A nanobody against a tail assembly chaperone

The nanobody covers a largely helical surface of its target, a tail assembly chaperone. Methionines and other nonpolar side chains line the helices, and loops rich in acidic residues lie alongside.

Target sequence: MSKIVNITDKLNFEENPALQIGEMQVEVHADAETVLRLMGTFKDKDEADINTVTEMMGLLFDPEAVEQLCAMKKDGKKLSAKSLMVIVQEAMNLVMGEDSPGEQ

Starting nanobody: QVQLVESGGGLVQAGGSLRLSCAASGFTPSTKVAAWFRRAPGKEREFVAAIILKSGSTFYTDSVKGRFTISRDHAKNTVSLQMNSLRPEDTAVYYCATLDVFILEMYWGQGTRVTVSA

Folding the sequences together gives this model.
């Protein structure tokens, strides 16, 4: 019998950043492979449209987080499509944008 | 505004090598990724390689792994694609691209043609 030990909870592969949205803290996938797939969403486009933003959400966030963001209400109000765009923009900046020495 | 000018395309025999360069100007603080895409005759544009400017991490589509190397010179704002062991199926127009992550806009060069003859 092969012994299989799950050590995933004991590992820190990469520290993923998070966004605070109201009371919700949403983990953002910040690994380089996620960046590669995000680039693929632009293969024939100059800018993101709403379909591109939706695809990017699936890459940036866990499926559970996407469900929560889509169902999210604050004071009885759902997130607007523009707000979803802002969430993706902030997540992209966390994945690719934070670089104090390289940004000068 | 971001401007991208590719160079280094041309005709090369199969098995040969070619180095593409992309001169970039007008990068903004939010320009975080540089990439190469290509469009073969009659096909959609496809991803070839990317480099994350912050980390220097590189990624490649499977068909070019081990043959192509993307690199960048931060001081000169240039991104290069070294293409070795070229095959006729690598024949395409190659496009340099950069992504501004704050406004989610991709900037494209005009393309440089690479033809690989048997």
């Amino acid at each position: 019998m092969s012994k299989i030990v799950n050590i995933t909870d004991k590992l820190n592969f990469e520290e993923n950043p998070a966004l605070q949205i109201g009371e919700m803290q949403v983990e953002v996938h910040a690994d380089a492979e996620t960046v590669l797939r995000l680039m693929g969403t632009f293969k024939d486009k100059d800018e993101a449209d709403i379909n591109t933003v939706t695809e990017m959400m699936g890459l940036l966030f866990d499926p559970e987080a996407v469900e929560q963001l889509c169902a999210m209400k604050k004071d009885g109000k759902k997130l607007s499509a523009k707000s979803l765009m802002v969430i993706v923009q902030e997540a992209m900046n966390l994945v690719m944008g934070e670089d104090s020495p390289g940004e000068q | 505004q971001v401007q991208l000018v590719e160079s280094g395309g041309g005709l090369v025999q199969a098995g040969g090598s070619l180095r593409l360069s992309c001169a970039a100007s007008g990068f903004t603080p939010s320009t975080k990724v540089a990439a190469w895409f290509r469009r073969a005759p009659g096909k959609e544009r496809e991803f070839v390689a990317a480099i994350i400017l912050k980390s220097g991490s590189t990624f490649y589509t499977d068909s070019v792994k081990g043959r192509f190397t993307i690199s960048r010179d931060h001081a000169k704002n240039t991104v290069s694609l070294q293409m070795n062991s070229l095959r006729p199926e690598d024949t395409a127009v190659y496009y340099c691209a950069t992504l501004d992550v704050f406004i989610l806009e991709m900037y494209w060069g005009q393309g440089t043609r690479v033809t690989v003859s048997a």

Residues are numbered sequentially along each chain, not by an antibody scheme. Every structure and binding verdict here comes from computation rather than experiment. Each trial is compared with the working design, the best so far.

1. Problem: If we change lysine 54 to isoleucine in CDR2 and valine 101 to isoleucine in CDR3, do we lose affinity? Solution: No, predicted affinity is kept. Binder position 54 gives up a hydrogen bond to the target's Glu98 backbone, while binder Ile101 retains target Met92 and Met96 and adds Asn93. The effects may cancel or each be small. We keep neither change.

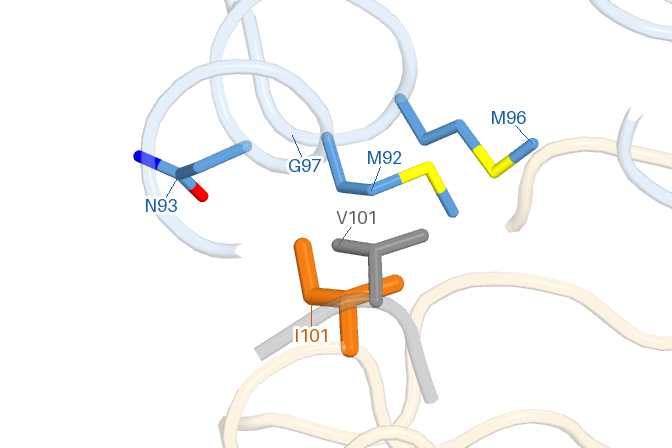
Valine 101 to isoleucine, with the old side chain gray, the new one orange, and target Met92, Asn93 and Met96 blue. Throughout, dashed lines are the polar contacts of just the one model drawn; a bond that most other predictions lack is treated as absent in the text.

2. Problem: What is your verdict on valine 101 to threonine: a help, a hindrance, or neither for binding? Solution: Neither, really, in the prediction. Threonine keeps contact with target Met96 but loses Met92. Its valine-like shape may make the added hydroxyl tolerable. Valine stays.

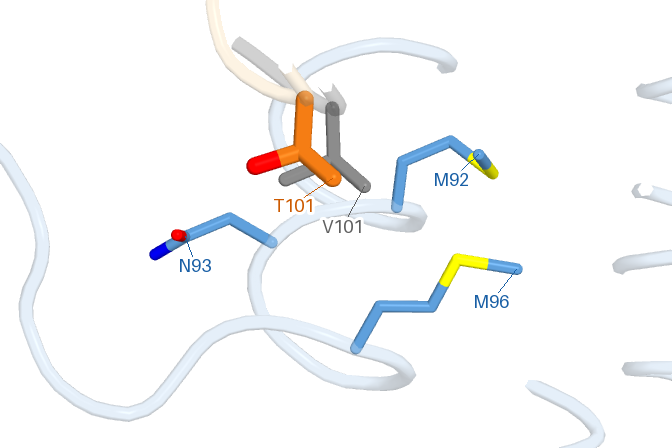
Valine 101 to threonine, beside target Met92, Asn93 and Met96.

3. Problem: True or false: changing phenylalanine 102 to glycine in CDR3 loosens binding. Solution: False; predicted binding is tighter. Both residues hydrogen-bond to target Gln89 through their backbone, so that bond needs no ring. Elsewhere, binder Ile52 gains contact with target Met96. Glycine's flexibility may let the loop settle more comfortably. Gly102 joins the working design.

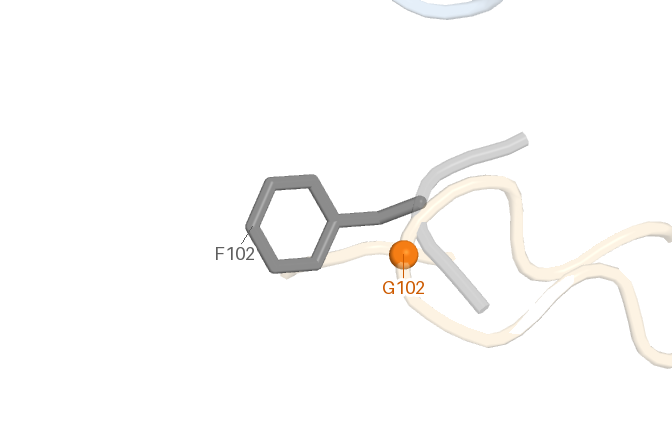
Phenylalanine 102 to glycine, with no target residue near enough to draw.

4. Problem: If we change only lysine 54 to isoleucine, do we lose affinity? Solution: No, modelled affinity holds. The lysine's salt bridge to target Asp99 disappears, and isoleucine rests against target Gly97 and Asp99. This acidic loop apparently does not require a positive partner here. Lysine stays.

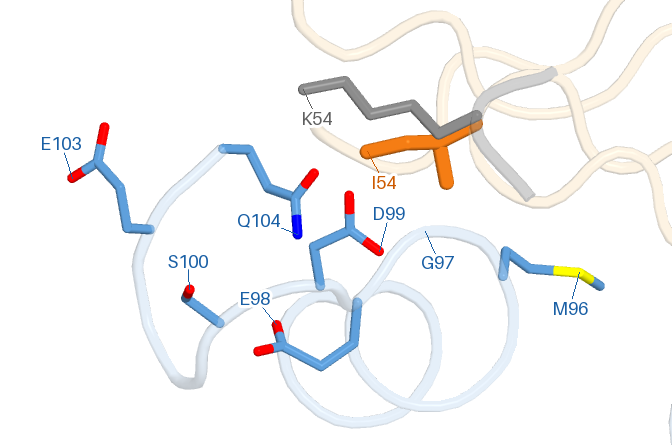
Lysine 54 to isoleucine, near target Gly97, Glu98 and Asp99.

5. Problem: Is glycine 56 to tyrosine, in CDR2, a help, a hindrance, or neither? Solution: Neither, as computed. Glycine makes no lasting contact with the target and neither does tyrosine, so the ring probably has nothing to grip. We keep glycine.

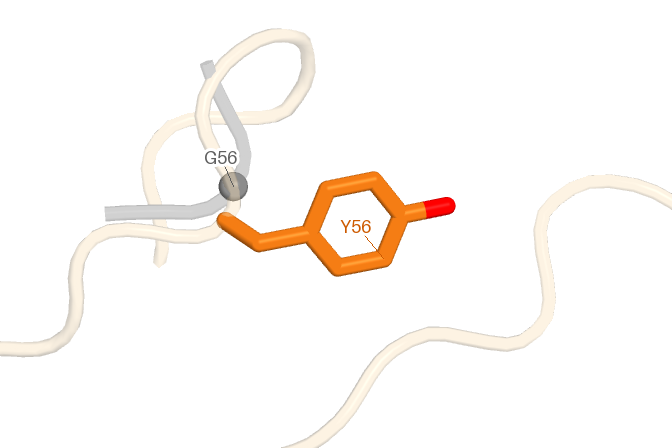
Glycine 56 to tyrosine, with no target residue close enough to show.

6. Problem: True or false: lysine 54 to glutamate, together with leucine 104 to valine in CDR3, weakens binding. Solution: True, predicted binding is weaker. Binder Glu54 loses the salt bridge to target Asp99 and brings negative charge toward an acidic loop. The shorter Val104 keeps target Met56 and Gln89 and picks up Phe42, but loses Met85, Val88, Met92 and the backbone hydrogen bond with Ala48. Either change could be responsible, and we drop both.

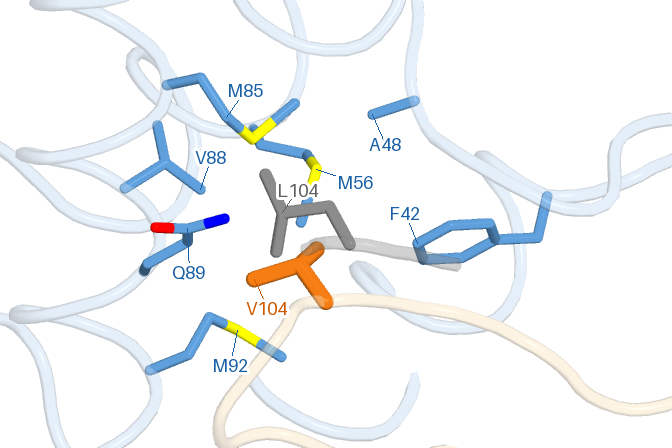
Leucine 104 to valine, among target Phe42, Ala48, Met56, Met85, Val88, Gln89 and Met92.

7. Problem: If we change methionine 106 to glutamate in CDR3, do we lose affinity? Solution: Yes, predicted affinity falls sharply. Binder Met106 lies against target Phe42 and shares a backbone hydrogen bond with target Asp46. The variant cannot be placed reliably, plausibly because a carboxylate suits neither an aromatic surface nor an acidic neighbour. Methionine stays.

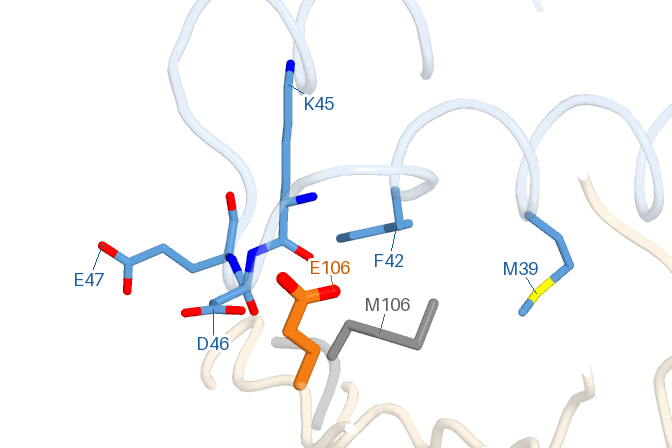
Methionine 106 to glutamate, laid onto the working design's pose beside target Met39, Phe42 and Asp46.

8. Problem: How would you judge leucine 104 to glutamine: help, hindrance, or neither? Solution: A large hindrance to predicted binding. Leucine nestles among target Ala48, Met56, Met85, Val88, Gln89 and Met92, whereas glutamine yields no trustworthy arrangement of the complex. Burying an amide in this mostly nonpolar pocket probably costs hydrogen bonds to water that go unreplaced. We keep leucine.

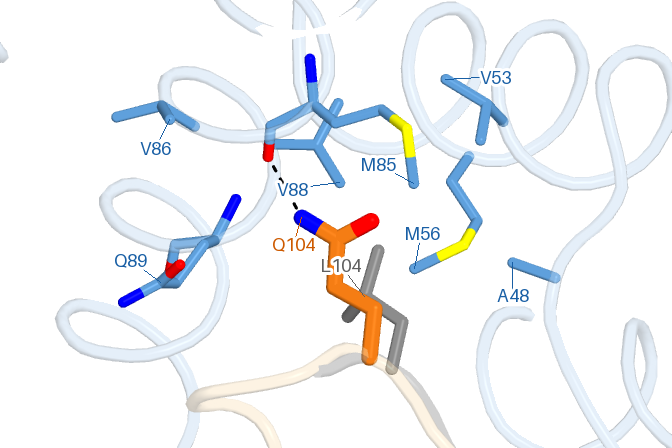
Leucine 104 to glutamine, with target Ala48, Met56, Met85, Val88 and Gln89.

9. Problem: True or false: with glutamate 105 to proline in CDR3, the nanobody binds less tightly. Solution: True, and by a wide predicted margin. Proline removes a negative charge beside target Glu47, yet the binding geometry becomes uncertain. Its rigid ring may distort the stretch where binder Leu104 and Met106 hydrogen-bond to the target's backbone. We leave it behind.

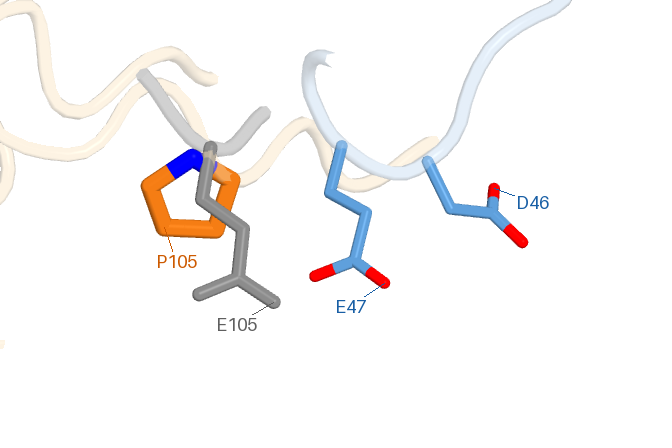
Glutamate 105 to proline, beside target Asp46 and Glu47.

10. Problem: If we change isoleucine 52 to tyrosine in CDR2 and glycine 102 to glutamine, do we lose affinity? Solution: Yes, computed affinity falls. Binder position 52 trades target Met96 for Val35, and binder position 102 loses its backbone hydrogen bond to target Gln89. That fits a preference for glycine, but the pair does not isolate a cause. Neither goes forward.

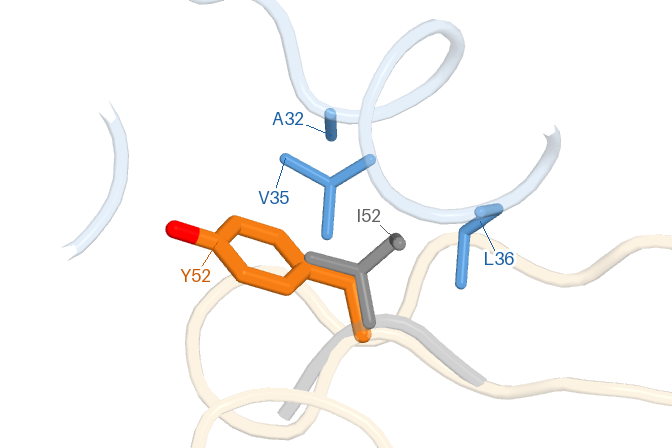
Isoleucine 52 to tyrosine, with the old binder laid onto the new pose near target Ala32, Val35 and Leu36.

11. Problem: Does valine 101 to histidine help binding, hinder it, or neither? Solution: It greatly hinders predicted binding. Valine touches target Met92 and Asn93 in the working design, while the histidine variant finds no dependable placement. Since isoleucine and threonine are tolerated in earlier trials, the site seems to accept compact, branched side chains more readily than a polar ring. Valine remains.

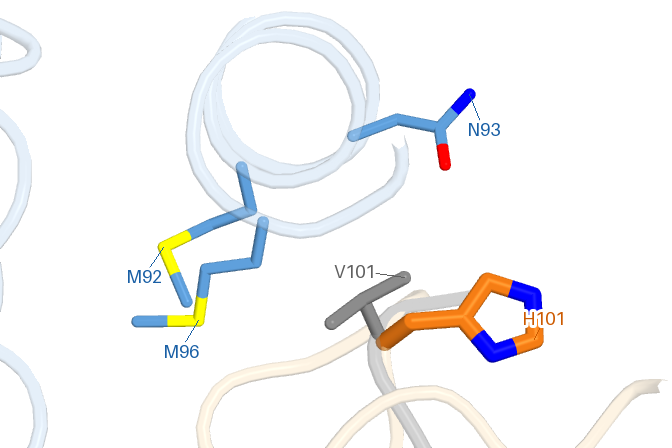
Valine 101 to histidine, laid onto the working design's pose by target Met92, Asn93 and Met96.

12. Problem: True or false: glutamate 105 to arginine gives looser binding than the working design. Solution: False; modelled binding is tighter. A like-charge pairing with target Glu47 becomes a salt bridge, the likely source of the gain. Binder Met106 also gains contact with target Met39, and binder Trp108 a hydrogen bond to target Asp46, although binder Arg39 and Arg45 lose salt bridges to target Asp44. We carry Arg105 forward.

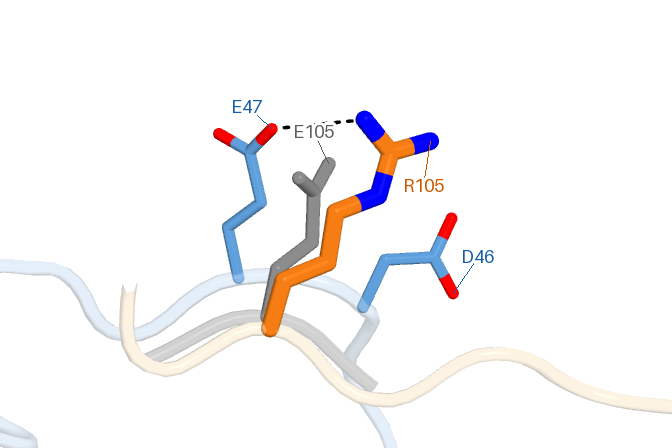
Glutamate 105 to arginine, beside target Asp46 and Glu47.

13. Problem: If we change leucine 99 to isoleucine in CDR3, do we lose affinity? Solution: Yes, expected affinity drops steeply. Both isomers touch target Phe42. Elsewhere, binder Lys54 loses its packing against target Glu98, while the salt bridges to target Asp44 return. These contacts do not explain so large a loss; branching nearer the backbone may strain the loop. Leucine stays.

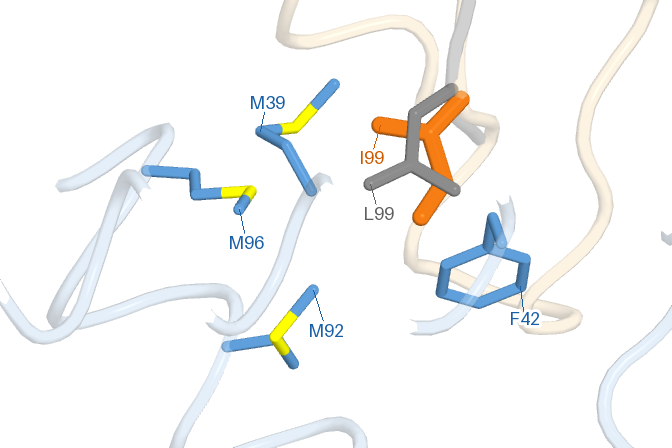
Leucine 99 to isoleucine, among target Met39, Phe42, Met92 and Met96.

14. Problem: Your verdict on alanine 50 to phenylalanine in CDR2: help, hindrance, or neither? Solution: A severe hindrance, by prediction. Alanine has no persistent target contact, and the ring reaches target Val35, Leu36 and Met39. However, binder Phe37 and Phe47 lose target Met39, and binder Phe59 loses target Val35. The newcomer seems to displace rings that already fit, so we keep alanine.

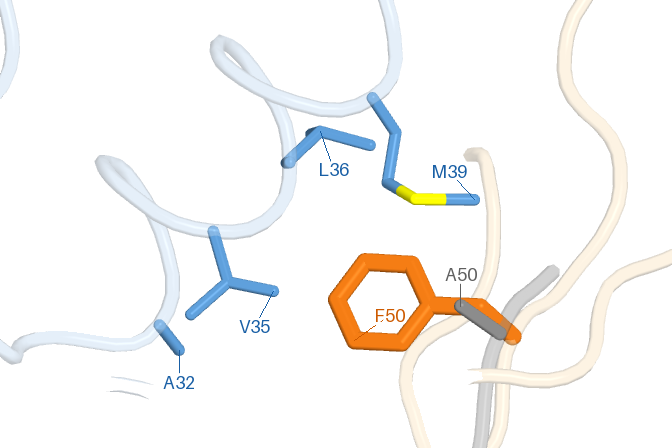
Alanine 50 to phenylalanine, facing target Ala32, Val35, Leu36 and Met39.

15. Problem: True or false: isoleucine 103 to histidine in CDR3 weakens binding. Solution: False; predicted binding is roughly equal. Either side chain only grazes target Gln89, which suggests that this position contributes little directly. The working design is unchanged.

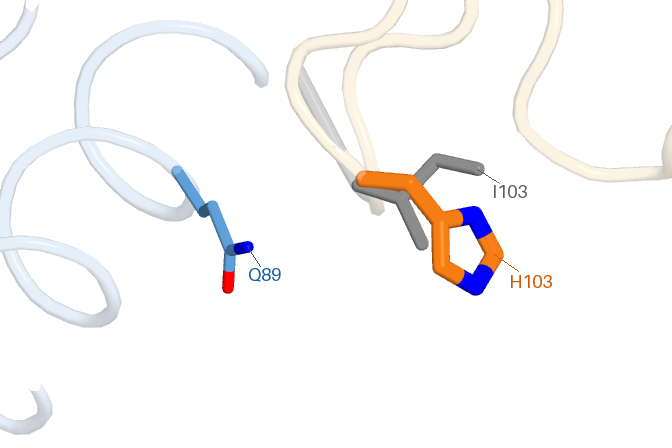
Isoleucine 103 to histidine, near target Gln89.

16. Problem: If we change isoleucine 52 to lysine and lysine 54 to serine, do we lose affinity? Solution: No, we are predicted to gain it. Binder Lys52 keeps contact with target Met96 and adds a hydrogen bond to the target's Val95 backbone. Binder Ser54 bonds to the backbone of target Gly97, where lysine reached that of Glu98. Both may suit the exposed carbonyls at a helix end, but we cannot divide the credit. We keep both.

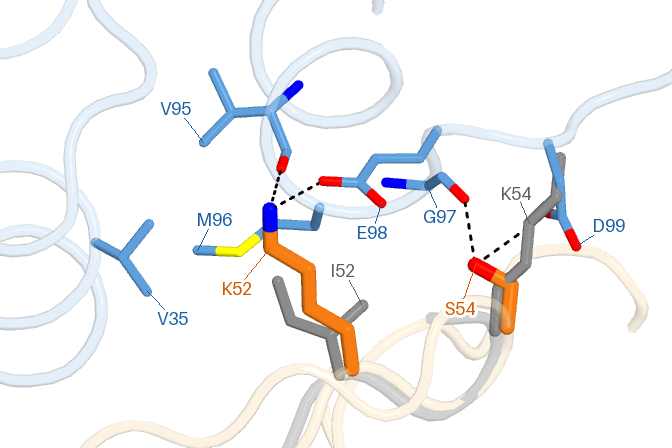
Isoleucine 52 to lysine and lysine 54 to serine, near target Val95, Met96, Gly97 and Glu98.

The best design overall carries Lys52, Ser54, Gly102 and Arg105, and its predicted binding is far better than that of the start.

Final sequence: QVQLVESGGGLVQAGGSLRLSCAASGFTPSTKVAAWFRRAPGKEREFVAAIKLSSGSTFYTDSVKGRFTISRDHAKNTVSLQMNSLRPEDTAVYYCATLDVGILRMYWGQGTRVTVSA

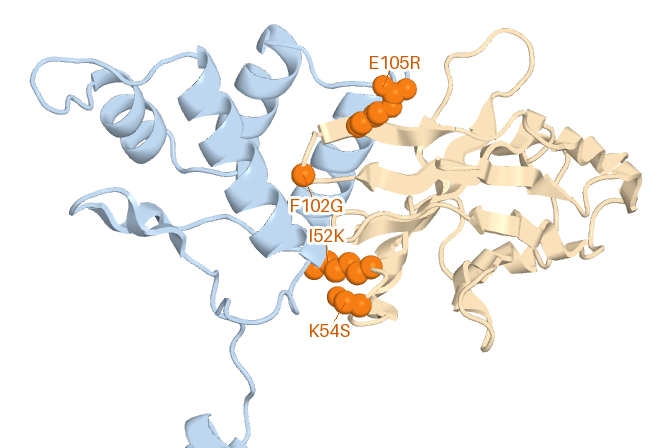
The whole final complex, with the target pale blue, the binder pale orange, and side chains that differ from the start as orange spheres.

What, then, does this target want? In the binder's CDR3, the predictions favor Leu104 in the nonpolar pocket, Leu99 and Met106 against target Phe42, a compact branched residue at 101, glycine at 102, and arginine at 105 opposite target Glu47. In CDR2 they favor the pairing of Lys52 and Ser54, which hydrogen-bond to the target's backbone, and a small residue at 50 that leaves room for binder Phe37, Phe47 and Phe59. Binder positions 56 and 103 appear indifferent to the changes tried.

The predictions argue against a polar side chain at binder position 104, an acid at 106, proline at 105, histidine at 101, a bulky ring at 50, and even isoleucine for leucine at 99.